Nanobody design against a Helicobacter DUF4156 domain-containing protein

The starting design is a nanobody (VHH) that rests its CDR2 and nearby framework against a helix and a strand of the target, a Helicobacter DUF4156 domain-containing protein or one domain of it. All structures and binding effects here are model predictions, and experiments might show otherwise.

Target: MGSYIKYAISACSSGLLAITLSGCFGSEPPKPQPKPKPEFKPSSLDEKARGITIASSKPYNCKIVGESEGYEEAGNTRGATKQKMRQGAINQLKNESVHAIAEGQKVMIAIGKEEMKCRVKEQVVVGEGKKKQVQVKYNEVDCTTWDPIPENAVILSYRIYGDLYDCGAK

Starting design: QVQLQESGGGLVQPGGSLRLSCAASGDISILEAMGWYRQSPGKQRELVATITSTGRTFHVYSVKGRFTISRENAKNAWYLQMNSLKPEDTGVYYCHARSFSGRSSWGQGTQVTVSS

Predicted structure:
Amino acid sequence: MGSYIKYAISACSSGLLAITLSGCFGSEPPKPQPKPKPEFKPSSLDEKARGITIASSKPYNCKIVGESEGYEEAGNTRGATKQKMRQGAINQLKNESVHAIAEGQKVMIAIGKEEMKCRVKEQVVVGEGKKKQVQVKYNEVDCTTWDPIPENAVILSYRIYGDLYDCGAK
Amino acid sequence: QVQLQESGGGLVQPGGSLRLSCAASGDISILEAMGWYRQSPGKQRELVATITSTGRTFHVYSVKGRFTISRENAKNAWYLQMNSLKPEDTGVYYCHARSFSGRSSWGQGTQVTVSS
């Protein structure tokens, strides 16, 4: 009975007919397992921001009209990558820039500073001889230049700054 | 519908200060962003500053550091504090609001004149 607890639950959940009846019974129900974290999805681009473009370089013969920033957090999710986090931050940069321009104004964004924060899990040995112990430490660090992210780290946030340029009607 | 009314414009010497006020009436719960535009003589109307429903602010480069947008939710109002005024700041200042649906509302404008 105890050795089949996982199997019995699986058999019950399948909804199999007449032949599987014996697999559902046990002396104690299993403890609920923690739900897995949802998969990270980048923040989406607002419809109002669709006309805002990212310049490949500082635009020539354009007027700088403002600045904005985009911020993305991984939150309580799994599977955030630098690429997904950056895409979400770019979308947020465009979304925020809508509020920094006049209605109908066409702008390009020149991306400036980018910042990525990570939390790193480290194992530190403390003590000497038989008193050695392994402690786990978590540190928040600037990981902007990391690609790929080490397996002992998770991305916390991504921030992008941009300058807004009005290049006139085209 | 939202109705907007400006006040606080006037004549001021260079280096002086003014505070513009915008009072909103109607269903203000629909507003996503509120702000100020201005139109100088011979120029197109331009954005000056925006404040969002979440309190984030944006100022164009020509006024950054000199002008400050703020809002007072209890009074359904937002303000433009204008310091270190320059002759280039002369123009008609319009209160503006944008709803979550993208619809704009405008005030009638208040004259700001910076002259010695």

Numbering is sequential along each chain, not by an antibody scheme. In CDR2, binder Phe58 packs against target Glu96, His99 and Ala100, Thr52 lies against His99, and Arg56 forms salt bridges with target Glu69 and Glu96. In the framework, binder Tyr61 pairs backbones with target Val65, and Lys64 forms a salt bridge with target Glu67. Binder Glu32 pairs with target Lys48, while binder Arg98 hydrogen-bonds to His99.

Trial 1. p.Arg56Ser/p.Thr57Leu/p.Phe58Thr on the binder: predicted binding is down from the starting design. No reliable pose emerges. Thr57 has no steady contact to lose, but serine cannot keep the salt bridges of Arg56, and threonine offers far less packing surface than Phe58. Either loss could matter.

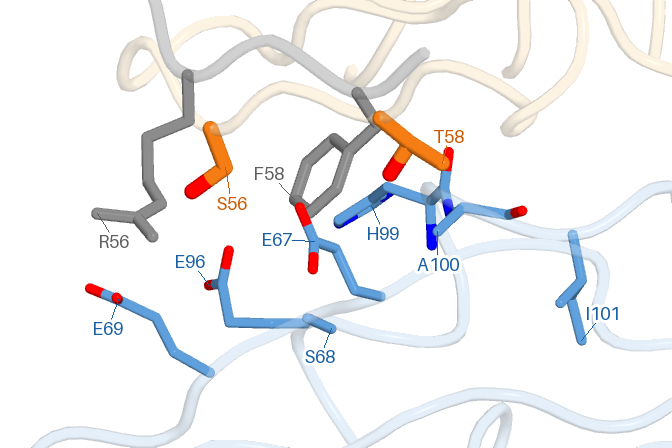
Binder p.Arg56Ser/p.Phe58Thr overlaid on the earlier pose near target Glu69, Glu96 and His99, with old side chains gray, new ones orange and target residues blue. Throughout, dashed lines are the polar contacts of just the one model drawn; only those that persist from model to model count as bonds in the text.

Trial 2. Due to p.Thr52His/p.Phe58Thr/p.Phe100Tyr, the predicted interaction is undermined, and the pose becomes uncertain. Binder Phe100, in CDR3, only grazes target Lys48, so suspicion falls on the two CDR2 substitutions, both of which alter packing against target His99.

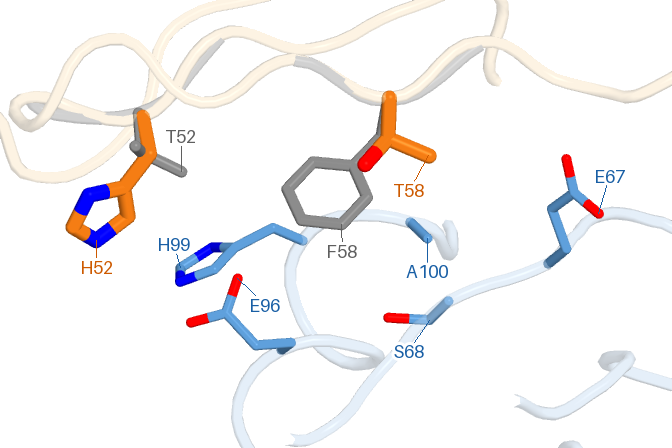
Binder p.Thr52His/p.Phe58Thr overlaid on the earlier pose near target Glu96, His99 and Ala100.

Trial 3. Flag on p.Thr52His/p.Phe58Thr: possible affinity loss in the model, again without a dependable pose. The CDR2 pair is thus enough to cause a decline. Removing the ring from the target helix may leave a gap that histidine at 52 does not fill.

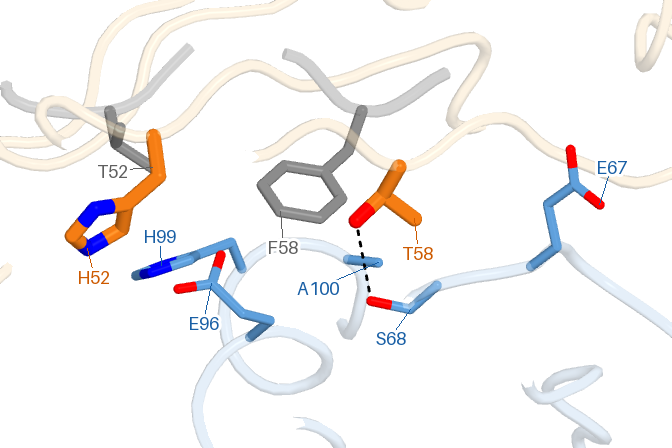
Binder p.Thr52His/p.Phe58Thr near target Ser68, Glu96 and His99.

Trial 4. p.Phe58His/p.His96Arg likely disfavors complex formation, and the model cannot place the binder with confidence. Histidine keeps a ring at 58, but a smaller, more polar one that may pack less well on the helix. Binder His96 has no steady target contact, though arginine there could still affect CDR3.

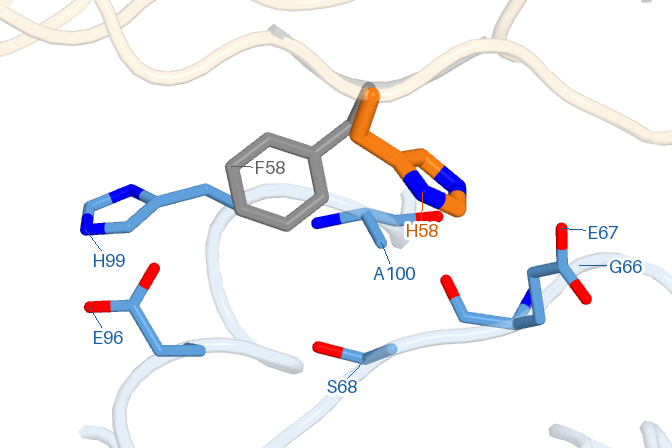
Binder p.Phe58His overlaid on the earlier pose near target Glu96, His99 and Ala100.

Trial 5. p.Arg56Lys/p.Phe58Leu/p.Ser104Glu on the binder: predicted binding is down, with no settled pose. Lysine keeps the charge at 56 and leucine the hydrophobicity at 58, but neither keeps the shape. The new glutamate may also be repelled by target Glu103, which binder Ser104 just brushes. These effects cannot be separated.

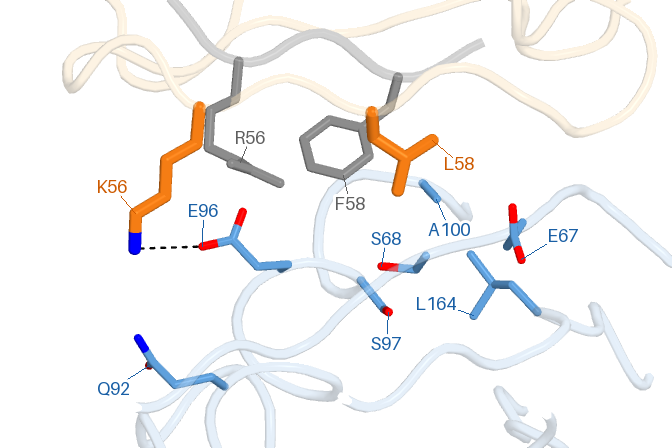
Binder p.Arg56Lys/p.Phe58Leu near target Ser68, Glu96 and Ala100.

Trial 6. Due to p.Thr52His/p.Thr57Leu/p.Phe58Thr, the predicted interaction is reinforced, and this becomes the best design so far. The pose shifts. Binder Leu57 makes backbone hydrogen bonds to target Glu69, Thr58 packs on and hydrogen-bonds to Ser68, and Arg56 spreads over Glu69, Gly70 and Tyr71. Binder His52 only skims Glu96, the Glu32 salt bridge to Lys48 breaks, and binder Leu47 leaves target Ile101 and Ala102. Only Leu57 distinguishes this design from trial 3, so it makes the difference in this background, perhaps by helping CDR2 lie along the target strand.

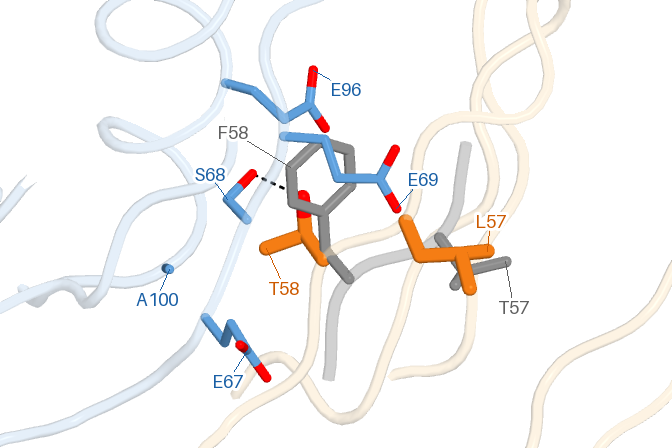
Binder p.Thr57Leu/p.Phe58Thr near target Ser68 and Glu69, with the old binder overlaid on the new pose.

Trial 7. Flag on p.Leu57Pro: possible large affinity loss in the model, against the trial 6 design. The pose is no longer reliable. Proline lacks an amide hydrogen and constrains the chain, which probably disrupts the backbone pairing with target Glu69.

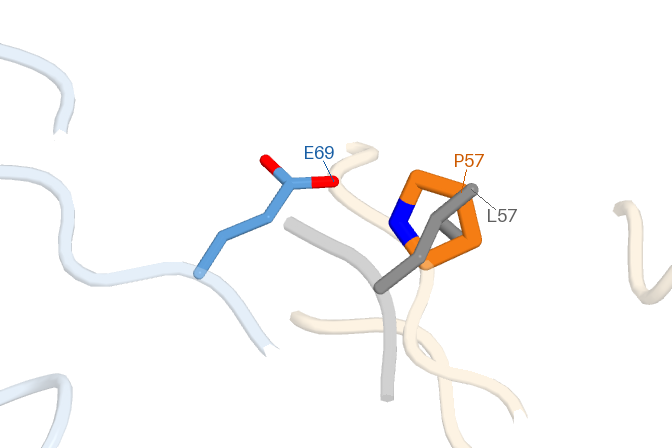
Binder p.Leu57Pro overlaid on the earlier pose beside target Glu69.

Trial 8. p.Leu57Gly likely disfavors complex formation strongly, and no clear pose is found. Glycine has the backbone groups needed to pair with target Glu69, so those alone are insufficient. The leucine side chain may help hold the backbone in a shape that flexible glycine does not maintain.

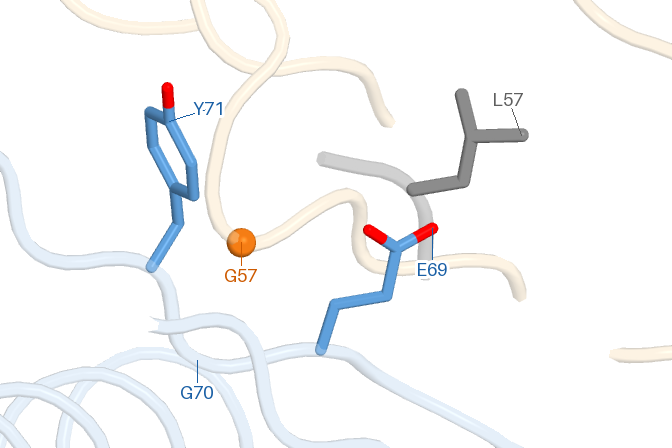
Binder p.Leu57Gly overlaid on the earlier pose near target Glu69, Gly70 and Tyr71.

Trial 9. p.Thr50Ser/p.Leu57Ile/p.Arg98Lys on the binder: predicted binding is sharply down, and placement is uncertain. In the best design so far, Thr50 hydrogen-bonds to target Glu96, while Arg98 forms a salt bridge with Glu96 and a hydrogen bond with His99. Lysine may not serve both partners, and isoleucine, branched next to the backbone, may disturb the pairing with Glu69. No substitution can be singled out.

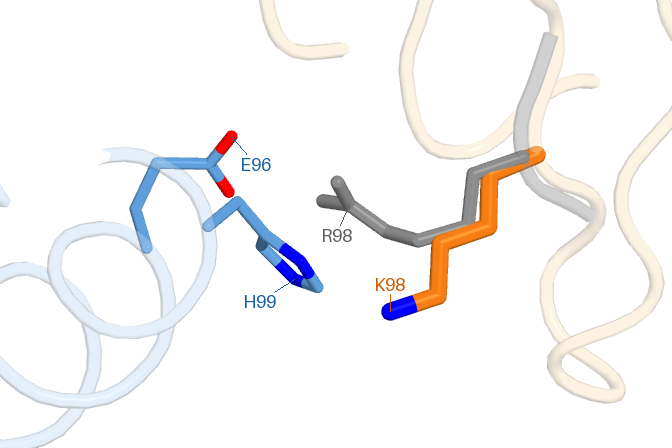
Binder p.Arg98Lys overlaid on the earlier pose near target Glu96 and His99.

Trial 10. Due to p.Arg56Tyr, the predicted interaction is severely undermined, leaving no trustworthy pose. Binder Arg56 lies over target Glu69, Gly70, Tyr71 and Gln92, hydrogen-bonding to the backbones of Glu69 and Gln92. A broad, rigid ring may not fit where a flexible chain can.

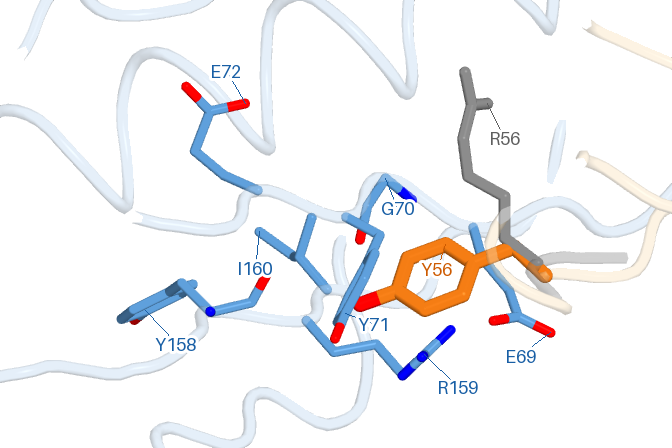
Binder p.Arg56Tyr overlaid on the earlier pose near target Glu69, Tyr71 and Arg159.

Trial 11. Flag on p.Phe100Tyr/p.Arg103Gly: possible affinity gain in the model, and both substitutions are carried forward. Neither CDR3 position touches the target steadily before or after, and binder Tyr61 loses its packing on target Val65. The contacts do not explain the gain.

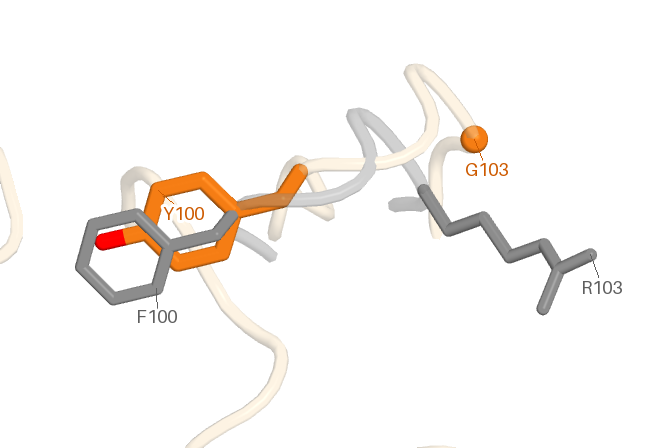
Binder p.Phe100Tyr/p.Arg103Gly, with no target residue close enough to draw.

Trial 12. p.Arg56Ser likely favors complex formation strongly, replacing the trial 11 design as the best so far. Serine gives up the arginine's salt bridge with target Glu96 and its contacts with Gly70, Tyr71 and Gln92, but still packs on Glu69 and now hydrogen-bonds to target Arg159. Binder His52 settles against Glu96 and Leu47 against His99. Leu57 loses a hydrogen bond to Glu69 while keeping its backbone pairing, and binder Glu32 nears the like-charged Glu96. A small, neutral side chain apparently suits the space between an acid and a base. The same substitution is part of the decline in trial 1, so its value probably depends on the surrounding residues and pose.

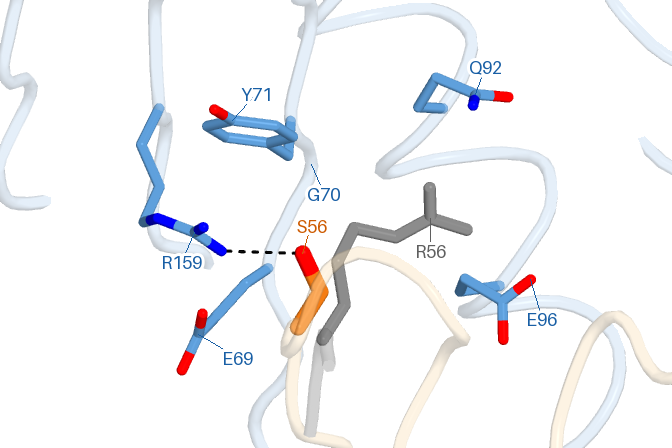
Binder p.Arg56Ser near target Glu69, Glu96 and Arg159.

Trial 13. p.Thr54Tyr/p.Thr58Asn on the binder: predicted binding is far below the trial 12 design, with no firm pose. Tyrosine may be too bulky where binder Thr54 packs on target Tyr71. Asparagine can hydrogen-bond, but may not reproduce the fit of Thr58 against Ser68. Either could be responsible.

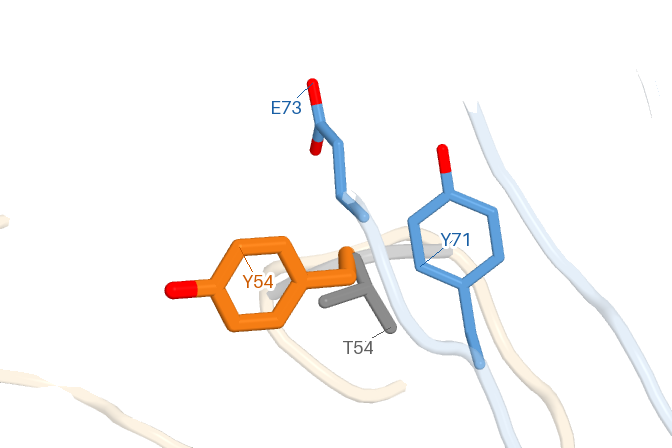
Binder p.Thr54Tyr overlaid on the earlier pose near target Tyr71 and Glu73.

Trial 14. Due to p.Thr54Ala/p.Ser56Asp/p.Thr58Asp, the predicted interaction is badly undermined, and the pose is unresolved. Alanine offers target Tyr71 less surface, while two aspartates replace the hydroxyls that bond to Arg159 and Ser68. Repulsion from target Glu67, Glu69 and Glu96 is a plausible cause.

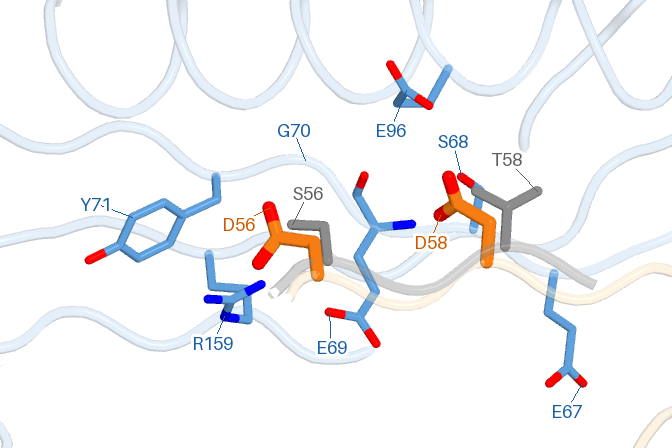
Binder p.Ser56Asp/p.Thr58Asp overlaid on the earlier pose near target Glu67, Ser68, Glu69 and Arg159.

Trial 15. Flag on p.Ser56Asp: possible large affinity loss in the model, which finds no convincing pose even with this substitution alone. Aspartate could in principle pair with target Arg159, but position 56 also packs on Glu69, and the like charge probably outweighs any attraction.

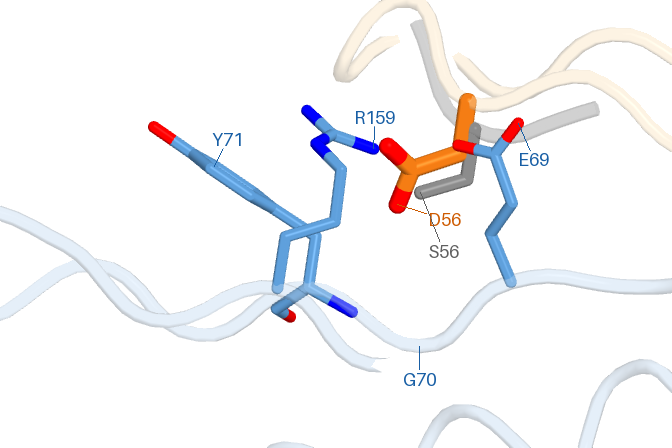
Binder p.Ser56Asp overlaid on the earlier pose near target Glu69 and Arg159.

Trial 16. p.Thr50Asn likely leaves complex formation about unchanged, and it is not kept. Binder Thr50 by now only grazes target Glu96, whereas asparagine hydrogen-bonds to it, and binder Glu32 no longer sits near that acid. The new bond may only repay the cost of stripping water from the polar groups.

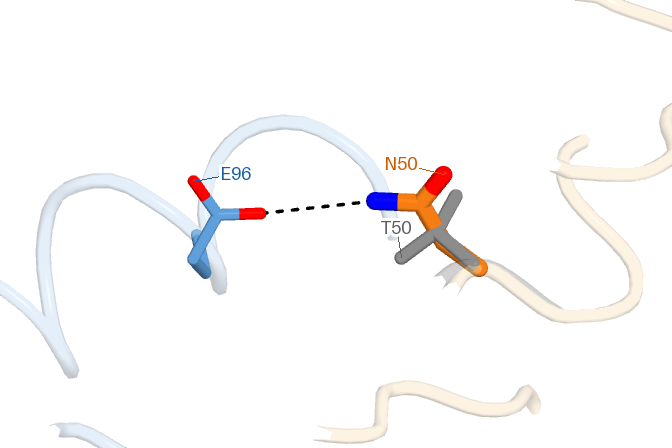
Binder p.Thr50Asn beside target Glu96.

Trial 17. p.His52Pro/p.Ser56Arg/p.Leu57Thr on the binder: predicted binding is steeply down, and the pose is indeterminate. Proline removes the ring that packs on target Glu96 and may distort CDR2. The other two substitutions undo the serine that bonds to Arg159 and the leucine that pairs with Glu69, both favored earlier, so proline's share is unknown.

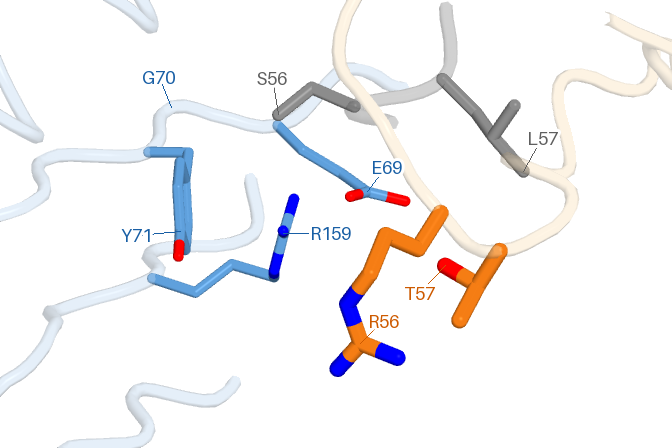
Binder p.Ser56Arg/p.Leu57Thr overlaid on the earlier pose near target Glu69, Tyr71 and Arg159.

The best design overall comes from trial 12 and carries p.Thr52His/p.Arg56Ser/p.Thr57Leu/p.Phe58Thr/p.Phe100Tyr/p.Arg103Gly. It is predicted to bind far better than the starting design, with a confidently modelled interface.

Final design: QVQLQESGGGLVQPGGSLRLSCAASGDISILEAMGWYRQSPGKQRELVATIHSTGSLTHVYSVKGRFTISRENAKNAWYLQMNSLKPEDTGVYYCHARSYSGGSSWGQGTQVTVSS

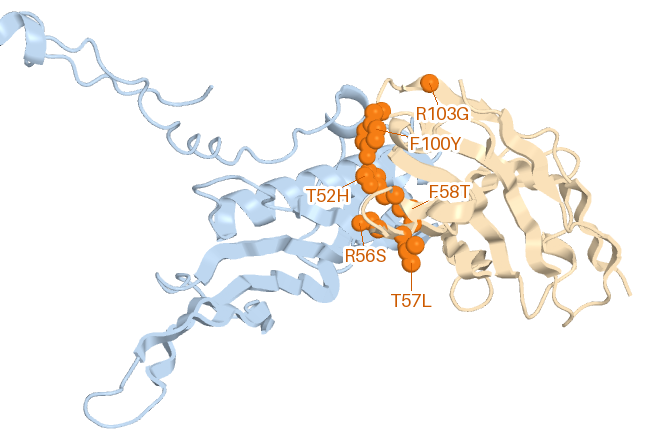
The final complex, with the target pale blue, the binder pale orange and side chains that differ from the start as orange spheres.

The predictions favor a binder that runs along the target strand from Ile64 to Tyr71, with binder Tyr61, His59 and Leu57 pairing backbones with target Val65, Glu67 and Glu69. They favor leucine at 57 and a small, neutral hydroxyl at 56, between target Glu69 and Arg159. Alongside these, binder Thr58 bonds to Ser68, Thr54 packs on Tyr71 and Lys64 pairs with Glu67. On the target helix, binder Arg98 engages Glu96 and His99, supported by packing from His52 and Leu47. None of these supporting residues is tested alone, while position 50 accepts threonine or asparagine.

The predictions disfavor proline or glycine at 57 and tyrosine or aspartate at 56, and they prefer serine to arginine there despite the acidic surface. Substitutions at 58 need particular care, since the only one that is kept arrives together with His52, Leu57 and a shifted pose.